Student: The target is a YdhG-like domain-containing protein: MATEPGDADVEAYVAAVEHPVRRRDAQRLLDLMGRISDERPRMWGSSIVGFGQYHYRYPSGREGDGPTASFSPRKAAITVYLPDGVGPHADELARLGAHTTGKGCLYLKDLDAVDLRVLEGIVRSSYETVTDGVFGSRAEG

The starting design is a 66-residue minibinder: DEEEKEEEKEDLFDDLMFILMQHGGSKSELEQFEKYFSKGNKKKLLEFFRKNFPGAEKEVEKYLNQ

Backbone model:
Amino acid sequence: MATEPGDADVEAYVAAVEHPVRRRDAQRLLDLMGRISDERPRMWGSSIVGFGQYHYRYPSGREGDGPTASFSPRKAAITVYLPDGVGPHADELARLGAHTTGKGCLYLKDLDAVDLRVLEGIVRSSYETVTDGVFGSRAEG
Amino acid sequence: DEEEKEEEKEDLFDDLMFILMQHGGSKSELEQFEKYFSKGNKKKLLEFFRKNFPGAEKEVEKYLNQ
């Protein structure tokens, strides 16, 4: 039985996640980000599941692409990447439930410990900001 | 201990990955970053960022020296 190329890679990756909470939550994030983006998931590197793609150009002349919404199931937590940073989401993060943050990362140990409506709002807001070109407007200049 | 050190390593990986994505890392550059990171070679990792993402080197060095 053949599957679509990108979908097969993501499906195999998620199925191989050993930690049952991470695996369950990876499936939930697949559904959530799929709804937000209306895009098929793709692997970015060996461990990041991404939806959509943005393009930008730094003042140095460097150009690049990244997934507009993405996550990675790690051993200690599931990581949700926010390309527009965590700062724009501070009010929503205060209402989210159990989490920690890194530089531009949201770390979630158990999606049952957070308000999924709040999480969806954060990811949707980030997705829209990145898609609208606010994040990439510097690259055009 | 082992669990705390693994979590710190994963957090470092994600912070550096975010920096790389913010500076325009391609899919192949993400894969190369992952290779250097998994081998624990800080010198090669800094050289990778210095060569490919010159705006990011100082920030990456800060994270690697924490």

Where do they meet?

Tutor: Binder helix 1 runs past the target's basic R74, K75, K103 and K109 and its aromatic Y81 and Y107. The following loop meets target Y56 and R62, and helix 2 lies along target M43 to S47. All structures and effects on binding here are computed predictions, not measurements. Each variant is built on, and compared with, the best design so far, the incumbent.

Student: Is I to T at position 19 expected to increase affinity?

Tutor: No change is expected. Binder I19, in helix 1, rests against target K103. Threonine is smaller and more polar, but the variant's placement is too uncertain to say whether that contact survives.

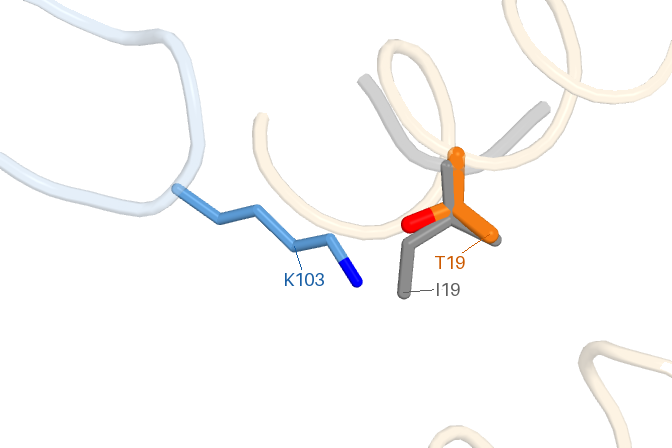
I to T at position 19 beside target K103, with the old side chain gray, the new one orange and target residues blue. Dashes in these pictures mark polar contacts in a single prediction; some don't hold up in repeat predictions, and the text doesn't count them.

Student: What is the impact of L to D at position 20, K to R at 27 and L to I at 30?

Tutor: Predicted binding strength decreases. Binder L20 grazes target Y56, K27 hydrogen-bonds to the backbone of target M43, and L30 leans on target W44. The variant has no reliable pose, and the mutations' effects cannot be separated.

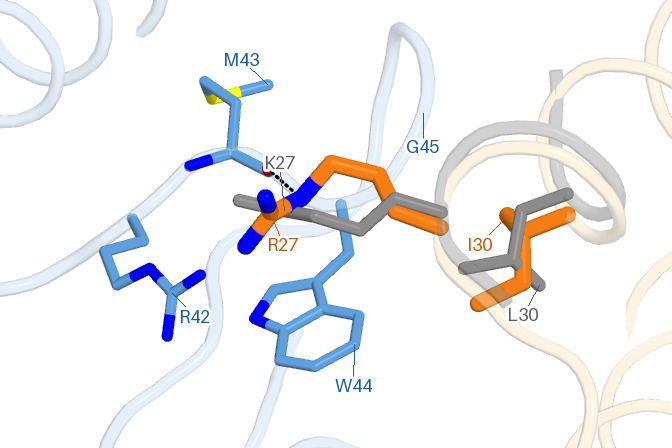
K to R at position 27 and L to I at 30, near target M43 and W44.

Student: Is binding gained or reduced with E to D at position 7, G to T at 24 and E to H at 34?

Tutor: Reduced, by prediction. Binder E7 forms a salt bridge with target K109, G24's backbone bonds to target Y56 and R62, and E34 bonds to target S46 and S47. Any of these could suffer, though the new contacts are unresolved.

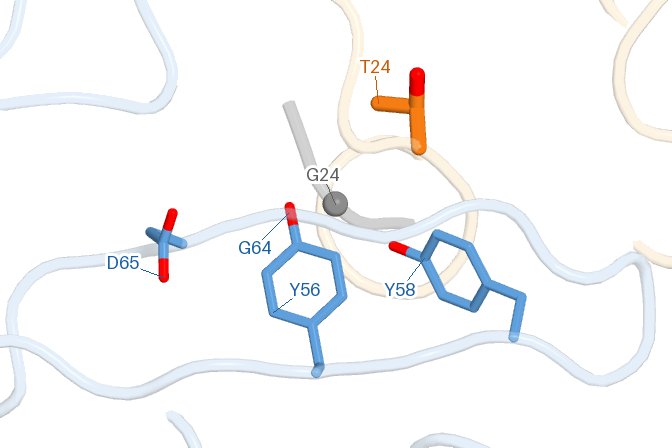
G to T at position 24, near target Y56, Y58 and D65.

Student: Does binding get worse or better with G to Q at position 24 and N to Q at 52?

Tutor: Most likely neither, in the model. Binder Q24 reaches target Y54, Y56 and F135, but the pose shifts and binder I19 leaves target K103, so gains and losses may cancel. Position 52, in helix 3, only brushes target R62 either way.

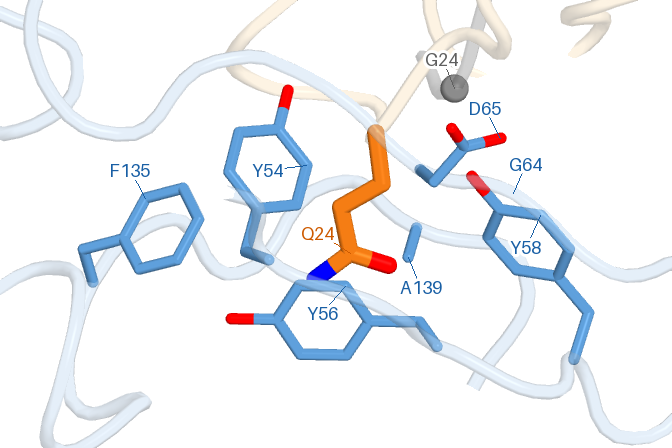
G to Q at position 24, among target Y54, Y56, Y58 and F135.

Student: Should we expect E to K at position 34 to improve the binder?

Tutor: No, expect a decline. Binder E34, in helix 2, hydrogen-bonds to target S46 and S47. Lysine cannot accept such bonds, a plausible cause, although its own placement is uncertain.

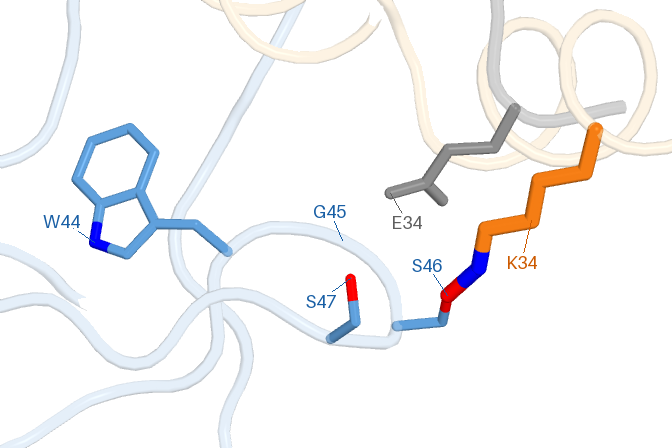
E to K at position 34, beside target S46 and S47.

Student: Are E to P at position 7 and E to R at 34 expected to increase affinity?

Tutor: No; a decrease is expected. The binder gives up the carboxylates facing target K109 and S46, and proline may disturb helix 1. No dependable pose emerges to test either idea.

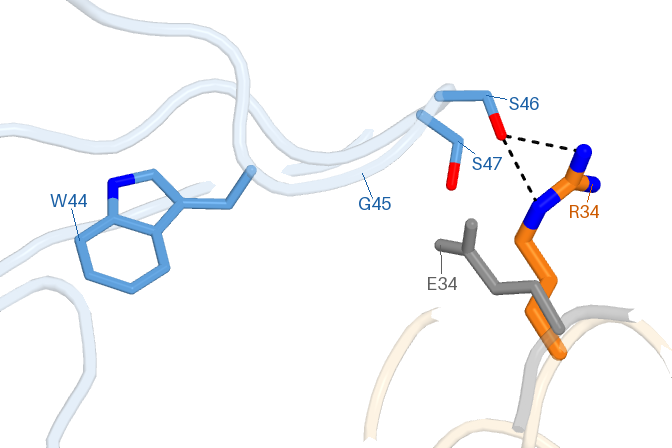
E to R at position 34, beside target G45, S46 and S47.

Student: How do E to Q at position 6, H to L at 23 and G to L at 24 affect binding?

Tutor: Computed binding strength falls. Binder E6 pairs with target K75, while the backbones of H23 and G24 bond to target Y56. Losing a charge or the loop's flexibility could matter, but the new arrangement is unclear.

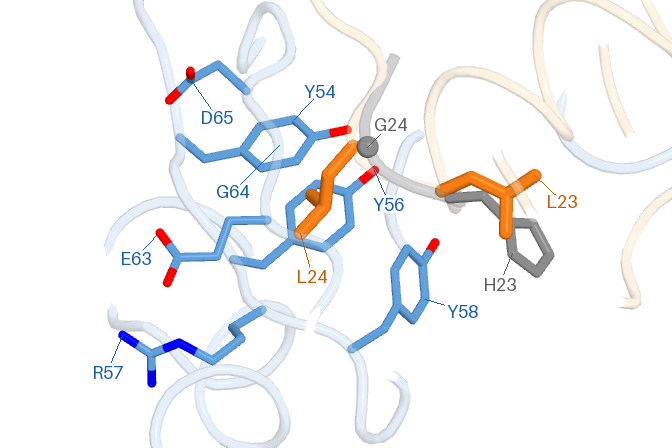
H to L at position 23 and G to L at 24, laid onto the incumbent's pose near target Y56 and Y58.

Student: Is binding gained or reduced with E to S at position 7 and I to F at 19?

Tutor: A reduction is predicted. Serine cannot keep the salt bridge to target K109, and phenylalanine might crowd target K103. Without a trustworthy pose, both explanations are tentative.

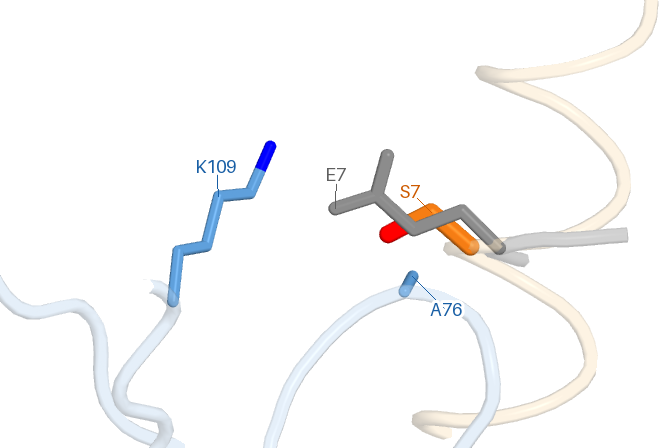
E to S at position 7, near target A76 and K109.

Student: If we introduce K to L at position 27, should the binder improve?

Tutor: Expect no meaningful change. A hydrogen bond to the backbone of target M43 gives way to nonpolar contact with target W44, apparently an even trade.

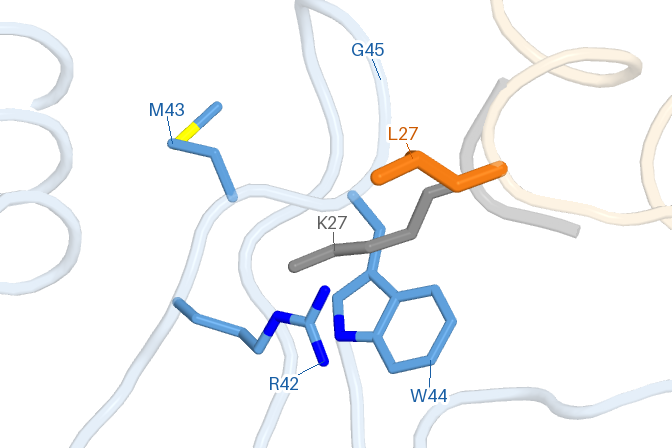
K to L at position 27, beside target M43 and W44.

Student: Is binding worse or better with G to A at position 25, L to F at 30 and Y to L at 63?

Tutor: Neither is predicted, so the starting design remains the incumbent. Binder position 25 loses only faint contacts, F30 leaves target W44 and skims G45 and D65, and L63, in helix 4, meets target K103 as the tyrosine does.

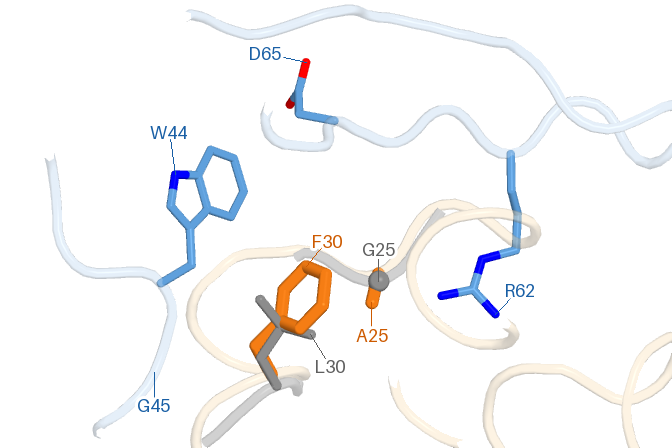
G to A at position 25 and L to F at 30, near target W44, G45, R62 and D65.

Student: Is D to Q at position 11 expected to increase affinity?

Tutor: Yes, an increase is expected, and this becomes the incumbent. Binder D11 hardly reaches target Y107, whereas Q11 lies against it and bonds to it through its own backbone. The longer, neutral side chain probably suits the aromatic ring better. Binder D15 also gains a bond to that tyrosine.

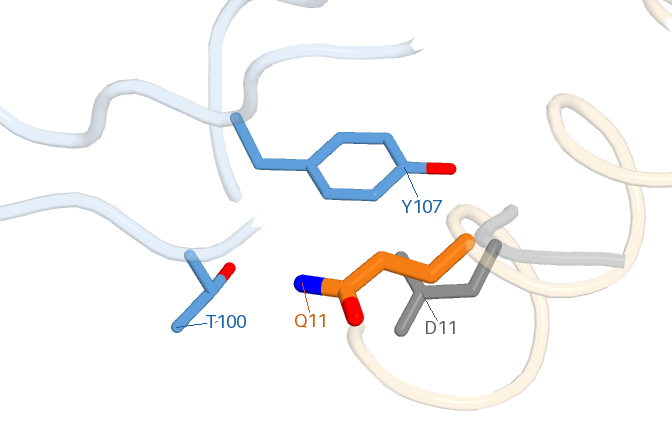
D to Q at position 11, beside target T100 and Y107.

Student: What is the impact of D to Q at position 15 and K to N at 27?

Tutor: Predicted binding strength increases greatly, and both carry forward. Binder Q15 keeps the bond to target K103's backbone, though not the one to Y107. Binder K27 has no stable partner in the incumbent, while N27 bonds to target G45's backbone. Binder F18 also gains contact with target Y81, and M21 with target I48 and P67. The neutral amides may seat the helices better, but neither earns the credit alone.

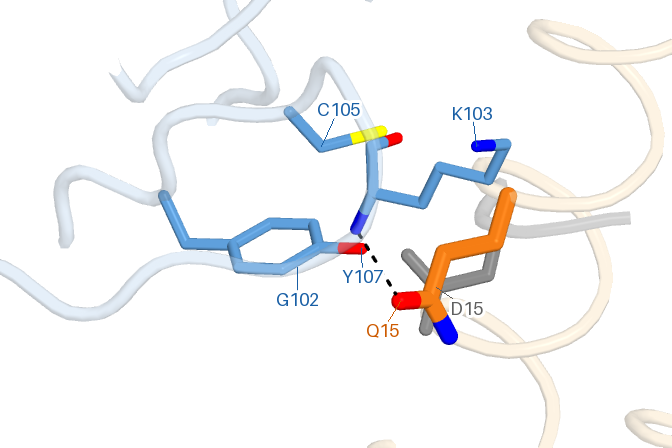
D to Q at position 15, near target G102, K103 and Y107.

Student: Is binding gained or reduced with E to K at position 10 and D to N at 14?

Tutor: Sharply reduced, in the prediction. Binder E10 bonds to the backbone of target K75 and A76, and D14 pairs with target R74. The variant cannot be placed reliably, but this basic patch plausibly repels lysine.

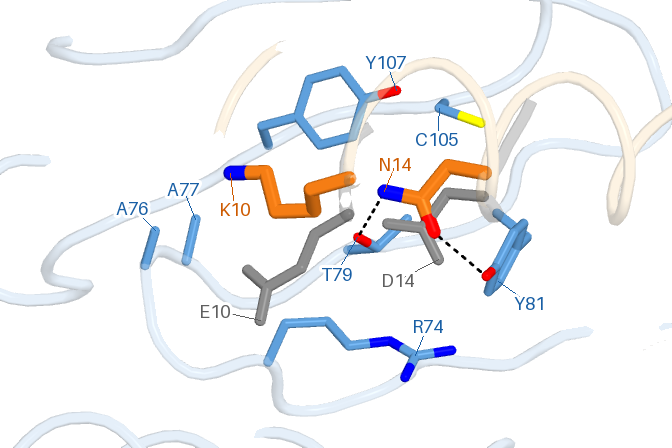
E to K at position 10 and D to N at 14, near target R74, A76, T79 and Y81.

Student: Should we expect improvement from E to Q at position 7, N to G at 27 and E to V at 34?

Tutor: No, expect a steep decline. Binder Q7 holds target K109 by a hydrogen bond in place of the salt bridge. Binder G27 and V34 lose the bonds to target G45 and S46, which probably loosens helix 2.

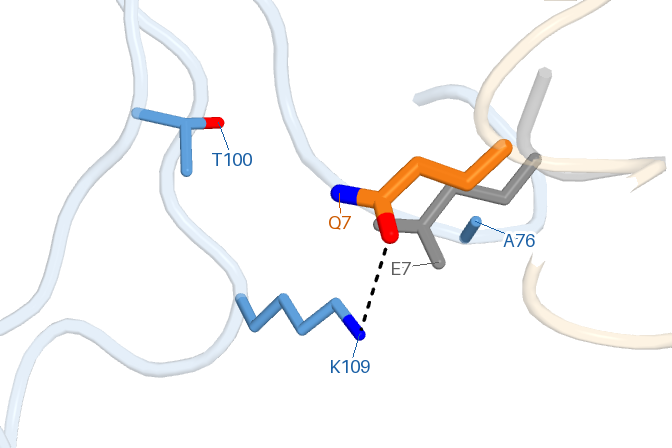
E to Q at position 7, near target A76 and K109.

Student: Does binding get worse or better with E to D at position 7, E to K at 10 and I to V at 19?

Tutor: Far worse, the model suggests, with the pose in doubt. The side chains facing target K109 and K103 shorten, and lysine again replaces the acid beside target R74. That reversal is a suspect, but it is not isolated.

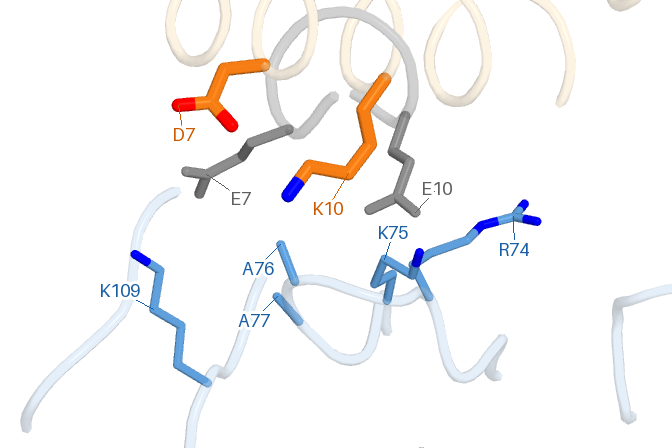
E to D at position 7 and E to K at 10, near target R74, K75 and K109.

Student: Are H to Q at position 23, E to K at 31 and N to D at 41 expected to increase affinity?

Tutor: Yes, an increase is expected, and all three join the incumbent. The backbone bond from binder position 23 moves from target R62 to Y58. Position 31 touches target G45 either way, and loop position 41 has no lasting target contact. These small differences do not clearly explain the gain.

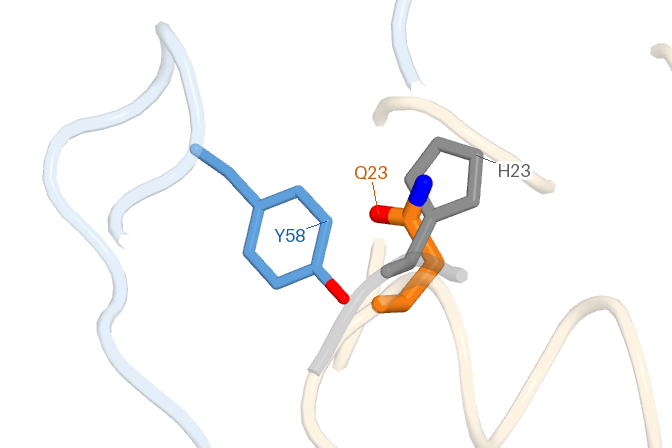
H to Q at position 23, beside target Y58.

Student: What does D to S at position 14 do to binding strength?

Tutor: It is predicted to be unaffected, so D14 stays. Serine loses the salt bridge to target R74 and the bond to Y81, yet still bonds to T79 and nestles against Y81 and Y107. The charge here therefore seems dispensable.

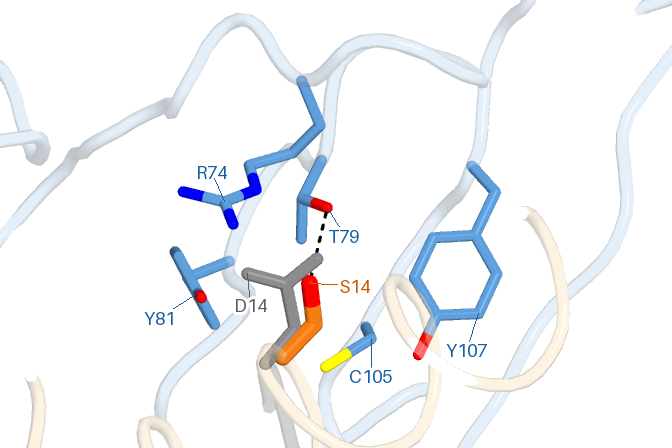
D to S at position 14, among target R74, T79, Y81 and Y107.

Student: Is binding gained or reduced with E to W at position 10, F to H at 18 and E to L at 34?

Tutor: Greatly reduced, as modelled. Both hydrogen-bonding glutamates go, and a more polar ring replaces binder F18, which fits against target Y81, P83, K103 and G104. With no clear pose, any of the three could be responsible.

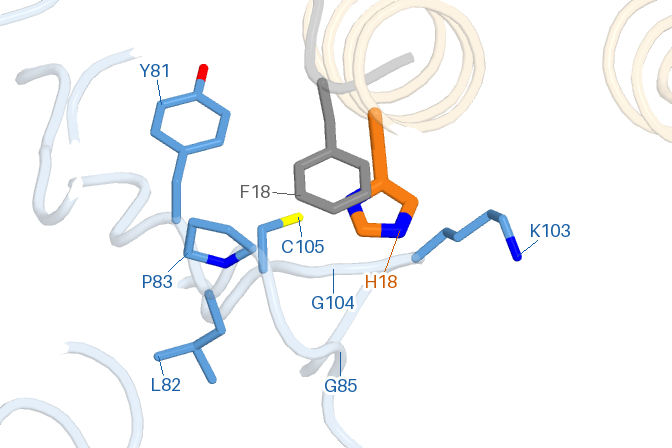
F to H at position 18, among target Y81, P83, K103 and G104.

Student: If we introduce S to D at position 28, should the binder improve?

Tutor: No, expect no meaningful change, and the incumbent stands. Neither residue at this helix 2 position holds a consistent contact with the target.

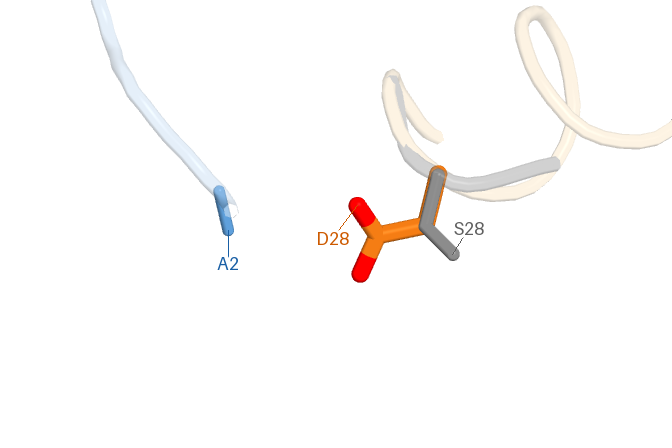
S to D at position 28, with target A2.

Student: Which design is best overall?

Tutor: This one, predicted to bind far better than the start: DEEEKEEEKEQLFDQLMFILMQQGGSNSELKQFEKYFSKGDKKKLLEFFRKNFPGAEKEVEKYLNQ

It carries D to Q at positions 11 and 15, H to Q at 23, K to N at 27, E to K at 31 and N to D at 41.

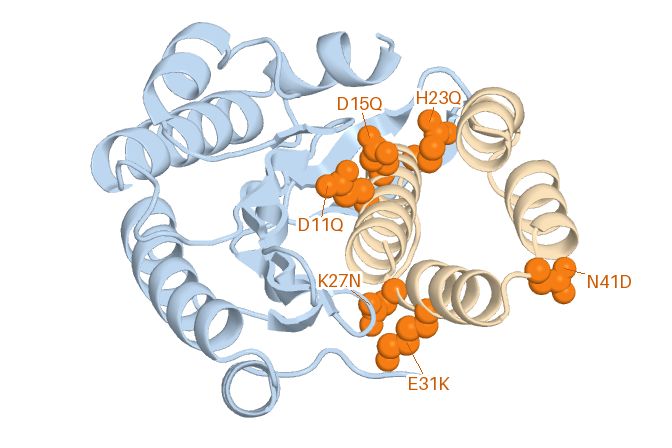
The final complex, with the target pale blue, the binder pale orange and the mutated side chains as orange spheres.

Student: What does this target want from a binder?

Tutor: The predictions favor glutamates at binder positions 7 and 10, facing target K109 and R74 to A76, and glutamine at 11 against target Y107. Position 14 accepts aspartate or serine near target T79. Nonpolar M17, F18 and M21 cover target I48, P67, Y81 and P83, though none is varied alone. Glutamine at 15 and asparagine at 27 are favored as a pair, each bonding to target backbone, and glutamate at 34 suits target S46.

The predictions disfavor lysine at 34, and every variant replacing E7, E10 or E34 fares worse, although only position 34 is changed by itself. They favor keeping those acids while using neutral amides at 11 and 15.